Our target is a DUF1579 domain-containing protein from Alphaproteobacteria: MADWLEHLVGEWTCDADSIPSDPQGQTTGTETVERRGKWVVIESDDHARFQLVFNPQTGRVLGDFLNWHHPGLWIYDGAPDGDRLVLDNRGPRMDGGEGETDYQDIWTISSADERTTIGRFRDDSGEWRDFNVTRYRRKV

Our starting binder is a nanobody, numbered sequentially along its chain: QLQLVESGGGLVQAGGSLRLSCTASGSFFVMGWFRQGPGKEREFVAVILLIDGSPYYVDSVKGRFTISRDNAKNTLYLQMNSLKSEDTAVYYCAAIDAWRPVFEYWGKGTRVTVSS

Here is the predicted structure of the unmutated complex.
Amino acid sequence: MADWLEHLVGEWTCDADSIPSDPQGQTTGTETVERRGKWVVIESDDHARFQLVFNPQTGRVLGDFLNWHHPGLWIYDGAPDGDRLVLDNRGPRMDGGEGETDYQDIWTISSADERTTIGRFRDDSGEWRDFNVTRYRRKV
Amino acid sequence: QLQLVESGGGLVQAGGSLRLSCTASGSFFVMGWFRQGPGKEREFVAVILLIDGSPYYVDSVKGRFTISRDNAKNTLYLQMNSLKSEDTAVYYCAAIDAWRPVFEYWGKGTRVTVSS
Repeated sequence: MADWLEHLVGEWTCDADSIPSDPQGQTTGTETVERRGKWVVIESDDHARFQLVFNPQTGRVLGDFLNWHHPGLWIYDGAPDGDRLVLDNRGPRMDGGEGETDYQDIWTISSADERTTIGRFRDDSGEWRDFNVTRYRRKV
Repeated sequence: QLQLVESGGGLVQAGGSLRLSCTASGSFFVMGWFRQGPGKEREFVAVILLIDGSPYYVDSVKGRFTISRDNAKNTLYLQMNSLKSEDTAVYYCAAIDAWRPVFEYWGKGTRVTVSS
């Protein structure tokens, strides 16, 4: 539903934990999120862009992601589920294997001013493995 | 500024051991080692998921090589035991710092030569 994406609108600070015990490796950044017609557009200071749209006729969220450092386009397809938005995509394996595997972004609204994103991929045994946690706080 | 600097390469006799190090500046999701032998394409050796330390290895090094990370020093290691002449290569440290799972950051490499 369009209301889920509306929660994202605004400005945010974020902390990406690369590993739970690596405080010097933590990355901080900012995101600006604007509504553009039916779309929500997310701009990141790390030179990346998301855009997402909710289709009320299908109940699905579609979107894409560009990282300006990679010559690639990520396509997301997913759905809201309560406080969560689960976005599916496919991409190259992180575990050294060849070909592509399934990826998910799990976006969770924790409060009006807090949200998280967990990135995970499906390993060669078919199990989901988390590889990223990013925590966002709305700028005051 | 993200940088990866390898060290620890050298000449070693077959059956010997070496430990490679890669010092990183900045934050990454995945780090790993690749190698390029004479006349060969670059190949995957090992990766480690930094969120939980899960390692993955190419079959030819399983049981002989161990990838690990010292979080306090932001340093990636490759312990190479029972070295064989086919392990002779330039070894590269590499990393992923974005959602897209592509190794974009690479060190300049460190040479390992295994003599019989």

Every structure and binding outcome here is a computed prediction, and nothing has been measured.

We begin with Phe29Asn in the binder's CDR1 loop and Arg100Pro in CDR3. Against the target, they make for a better predicted binder. Phe29's broad contact gives way to a hydrogen bond with target Asn132, while Pro100 keeps target Trp74 and adds His70. The pose shifts, and binder Trp99 gains a backbone hydrogen bond to target Asn67. Proline may steady the loop, but the pair shares the credit and becomes the current lead.

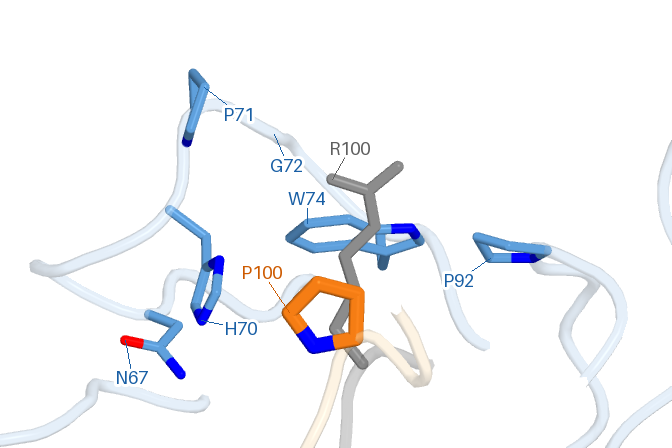
Arg100Pro, old side chain gray and new orange, with target residues including His70 and Trp74 in blue. The close-ups each come from a single predicted structure, whose polar contacts are dashed; the text follows the consensus of the predictions, so the two can differ.

Next come Gly26Lys, Ile51Lys and Glu104Asn. Our model suggests that they severely hinder recognition of the target. Ile51, in CDR2, lies along the target strand from Asp130 to Val133, and lysine loses Phe131 and Asn132, perhaps because this spot prefers a nonpolar side chain. Lys26 only grazes target Asp22, and Asn104's hydrogen bond to target His70 does not rescue the design.

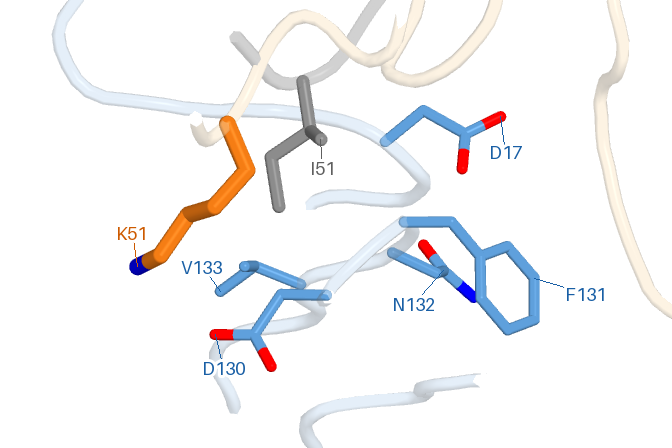
Ile51Lys beside target Asp130, Phe131, Asn132 and Val133.

Now take Leu49His, Pro101Tyr and Phe103Thr. What they do, basically, is sharply reduce predicted binding. In the lead, Leu49 meets target Phe121, and Pro101 nestles against target Pro92, Met94 and Tyr103. Added polarity and bulk might disrupt these greasy contacts, but the variant cannot be placed reliably.

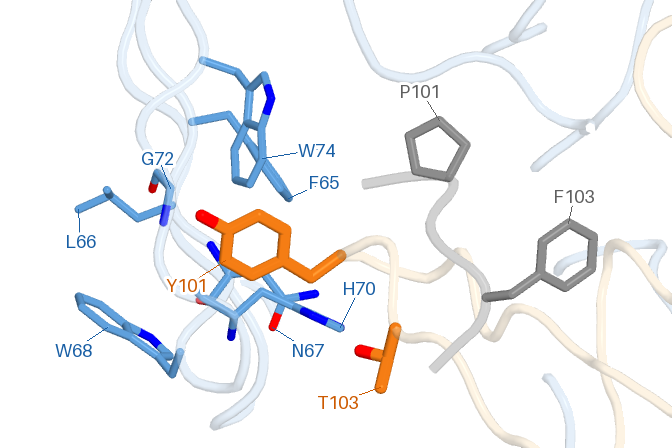
Pro101Tyr and Phe103Thr, laid onto the earlier pose, near target Phe65, His70 and Trp74.

Consider Trp99Ser with Pro100Leu. Judged against the current lead, they confer greatly diminished predicted binding. Trp99 spreads across target residues including Phe65, Trp74 and Tyr103, whereas serine keeps only Phe65 and loses the backbone bond to Asn67. Leu100 reaches target Phe65 and Asn67, but the binder shifts and Pro101 leaves target Pro92 and Met94. Apparently too little replaces what is lost.

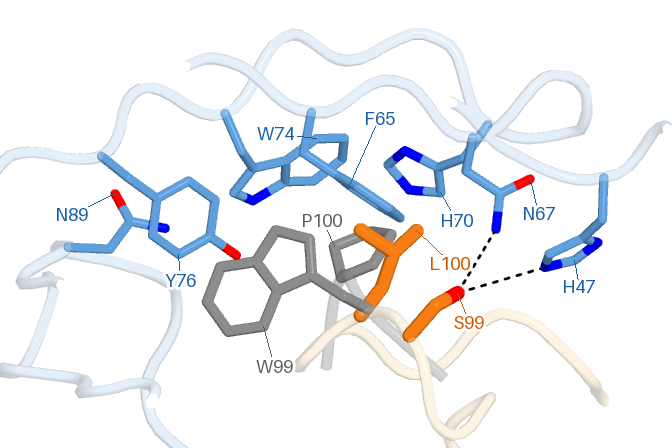
Trp99Ser and Pro100Leu near target Phe65, Asn67 and Trp74.

If you make Trp99Ser with Pro100Ile instead, predicted binding goes down. Ser99 and Pro101 lose the same contacts, though Ile100 retains target His70, which leucine gives up. These two designs differ only at position 100, so beside Ser99, isoleucine appears less costly than leucine.

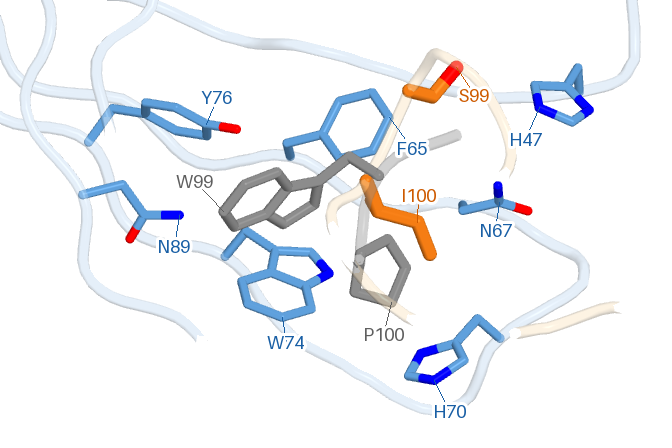
Trp99Ser and Pro100Ile near target Phe65, His70 and Trp74.

Against the target, Ser27Trp, Phe28Met and Pro101Val make for a much worse predicted binder. The new CDR1 side chains hardly reach the surface, and Val101 loses target Pro92. As the pose moves, Trp99's backbone bond to target Asn67 goes too. Proline's ring may help set the shape of CDR3.

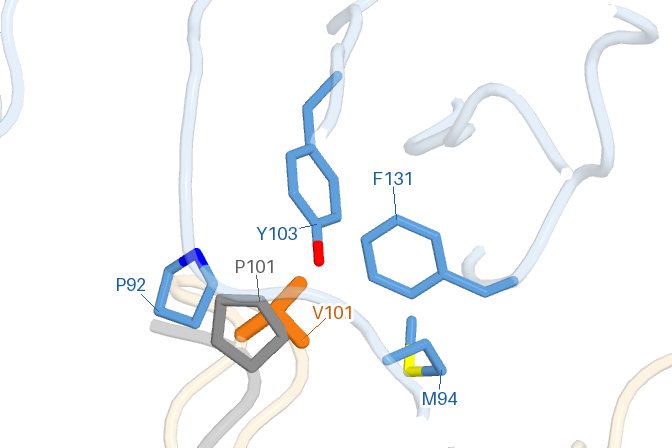
Pro101Val among target Pro92, Met94, Tyr103 and Phe131.

We turn to Asp97Arg and Ala98Gly, early in CDR3. Our model suggests that they enhance recognition of the target. The contacts explain little: neither old residue has a steady partner, nor does Gly98, and Arg97 just brushes target Asp22 and Gln26. A positive charge near Asp22 could help, as could glycine's backbone freedom. Both mutations join the lead.

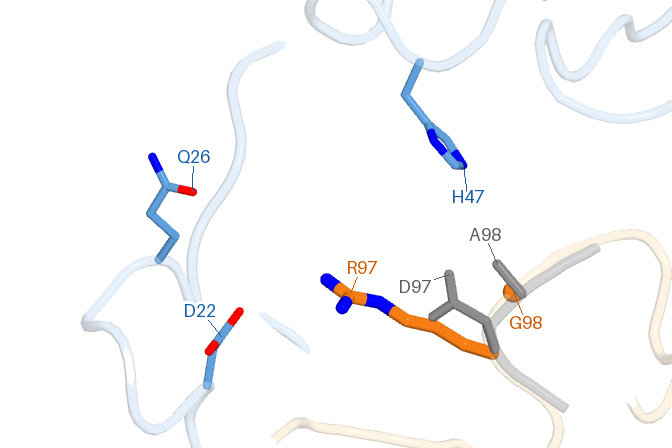
Asp97Arg and Ala98Gly with target Asp22, Gln26 and His47.

What Leu49Phe and Arg97Asn do, basically, is reduce predicted binding. Phe49 keeps target Phe121 and adds Met94 and Phe131, while Asn97 gives up arginine's charge and faint contacts. The pose shifts, possibly to accommodate the ring. Notice that touching more residues need not mean fitting better.

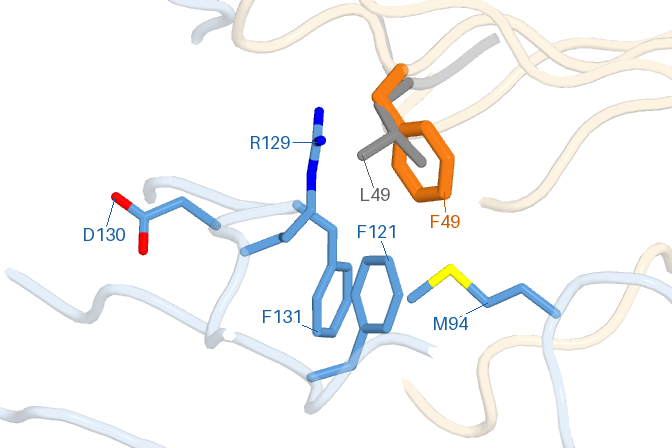
Leu49Phe beside target Met94, Phe121 and Phe131.

Judged against the current lead, Ser27Tyr and Pro100Tyr confer much weaker predicted binding. Tyr27 finds target Asp22, and Tyr100 adds target Phe65 to proline's contacts. But the binder moves, taking Ile51 off target Phe131 and Asn132 and breaking Trp99's backbone bond. The local gains seem to come at their neighbours' expense.

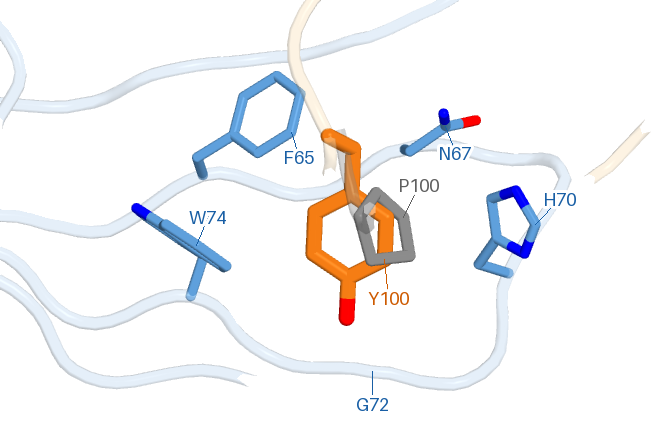
Pro100Tyr near target Phe65, His70 and Trp74.

If you make Gly26Val, Ser27Leu and Trp99Ile, predicted binding goes down. The CDR1 changes merely skim target Gln26. In a shifted pose, Ile99 leaves tryptophan's aromatic partners for target Asp105 and Thr117, polar residues to which its side chain can offer no hydrogen bond. That may be a poor trade.

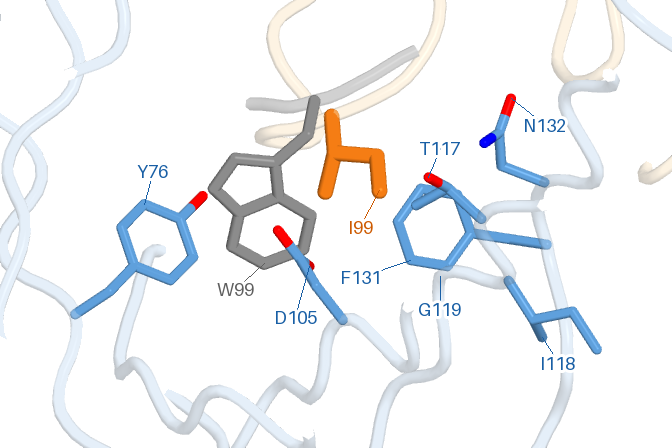
Trp99Ile, with the old binder laid onto the new pose, near target Asp105 and Thr117.

Now for Ile51Gln, Pro101Phe and Glu104Ser. Against the target, they make for a far worse predicted binder. Of isoleucine's partners, Gln51 keeps only target Asp130, and Ser104 loses the hydrogen bond to target His70. Phe101 trades target Pro92 for Phe121 and Phe131 as the pose changes, which apparently cannot compensate.

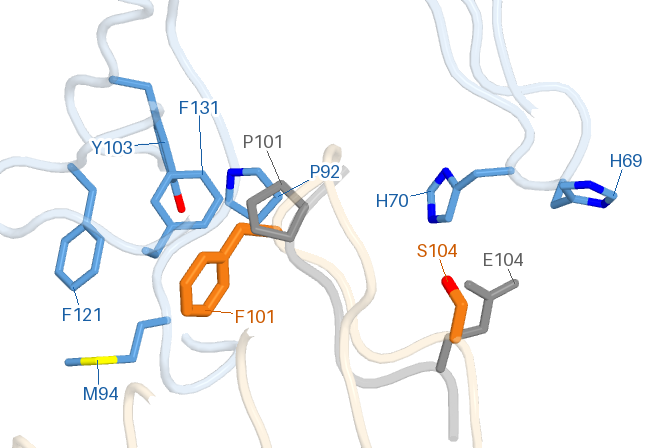
Pro101Phe and Glu104Ser with target His70, Met94, Tyr103 and Phe121.

Take Leu49Tyr, Ile51Tyr and Ile96Val. Our model suggests that they strongly hinder recognition. Tyr49 adds target Met94, Tyr51 loses target Asn132, and Val96 gives up a faint touch on target Met94. Such modest changes hardly explain the drop, though two bulky rings may crowd CDR2.

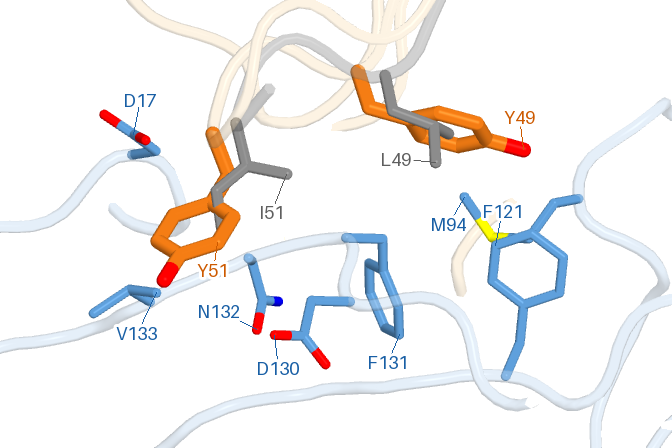
Ile51Tyr and Leu49Tyr near target Met94, Phe121 and Phe131.

What Phe28Lys, Leu50Val and Ile51Gln do, basically, is cut predicted binding steeply. Lys28 and Val50 make only glancing contact with target Asp17, and the pose shifts. Gln51 loses target Phe131 and Asn132, again hinting that a polar side chain suits this spot poorly.

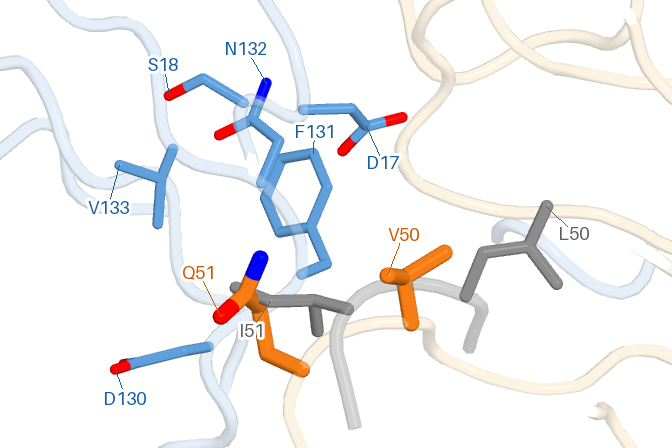
Ile51Gln and Leu50Val near target Asp17, Asp130 and Val133.

Next are Ile51Leu, Trp99Ser and Val102Ile. Judged against the current lead, they confer improved predicted binding. The pose shifts, and Ser99 exchanges tryptophan's contacts for a hydrogen bond to target Asp105 and a place against Phe131 and Asn132. Ile102 moves from target Pro92 to His70 and Trp74, while Leu51 holds target Asp130 and Val133, trading Phe131 and Asn132 for Ser18. Why does serine fare differently now? Plausibly because it finds a polar partner, Pro100 is retained, and Ile102 covers some of the surface tryptophan vacates. All three mutations enter the lead.

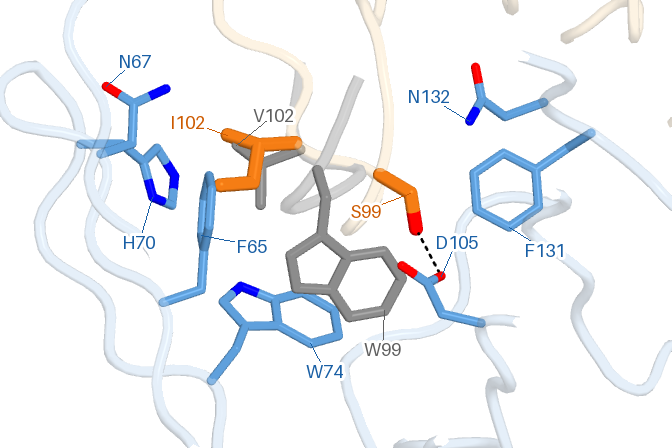
Trp99Ser and Val102Ile, with the old binder laid onto the new pose, near target His70, Trp74 and Asp105.

If you make Ser27Thr and Ser99Asp in this binder, predicted binding goes down. Thr27 makes only light contacts. Asp99 replaces the hydrogen bond to target Asp105 with a negative charge close to that acid, so repulsion is the likelier cause.

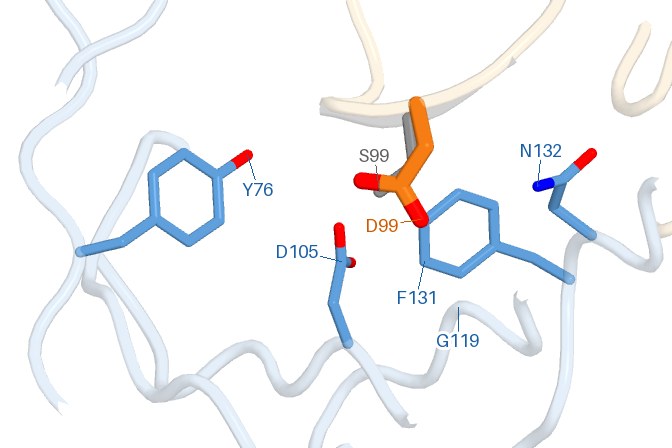
Ser99Asp beside target Asp105, Phe131 and Asn132.

Against the target, Leu49Trp and Ile96Gln make for a much worse predicted binder. In the lead, Leu49 rests on target Phe121 and Ile96 on target Met94. An oversized ring and a polar amide could spoil that hydrophobic fit, but there is no trustworthy pose to check.

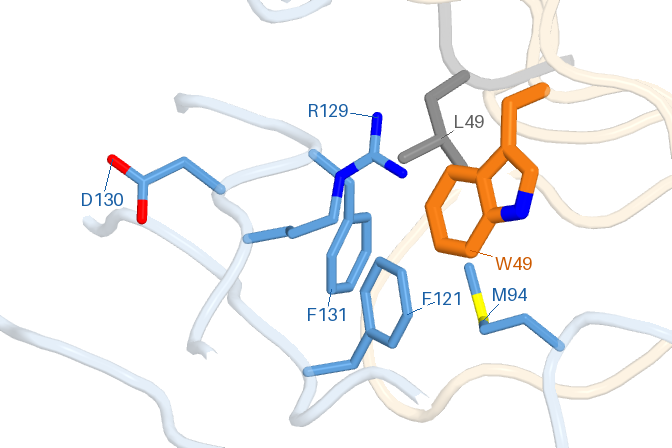
Leu49Trp near target Met94, Phe121 and Phe131.

Consider Asn29Thr with Leu51Ile. Our model suggests that they leave recognition about the same. Thr29 keeps target Asn132 but loses hydrogen bonds to Ser18 and Phe131. Ile51 swaps target Ser18 and Val133 for Phe131, and binder Tyr56 lets go of target Asp123. The contacts do not explain why this costs so little. The lead stays unchanged.

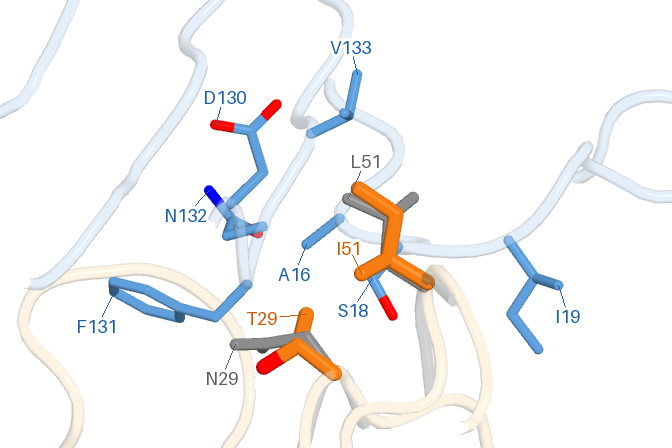
Leu51Ile and Asn29Thr with target Ser18, Asp130, Phe131 and Asn132.

The best design overall, predicted to bind far better than the start, carries Phe29Asn, Ile51Leu, Asp97Arg, Ala98Gly, Trp99Ser, Arg100Pro and Val102Ile.

Here is its sequence: QLQLVESGGGLVQAGGSLRLSCTASGSFNVMGWFRQGPGKEREFVAVILLLDGSPYYVDSVKGRFTISRDNAKNTLYLQMNSLKSEDTAVYYCAAIRGSPPIFEYWGKGTRVTVSS

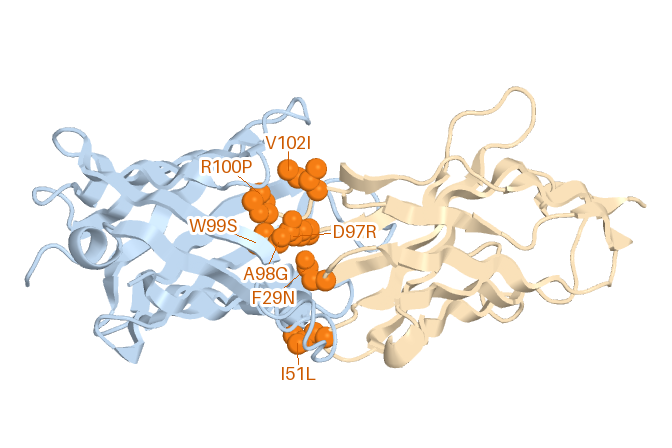
The whole final complex, target pale blue and binder pale orange, with side chains that differ from the start as orange spheres.

So what does this target want? Bearing in mind that the mutations come in groups, the predictions favor a compact, nonpolar stretch of CDR3: Pro100 against target Phe65 and Trp74, Pro101 against target Met94 and Tyr103, and Ile102 against target His70 and Trp74. In that setting, they favor a small hydrogen-bonding serine at 99, facing target Asp105, with Arg97 and Gly98 just before it.

They also favor medium aliphatic side chains at binder positions 49, 51 and 96, meeting target Phe121, the Asp130 strand and Met94 respectively, and a small polar residue at 29 beside target Asn132. They disfavor designs that replace either proline, put an acid at 99, aromatic rings at 49 or 51, or a polar side chain at 51.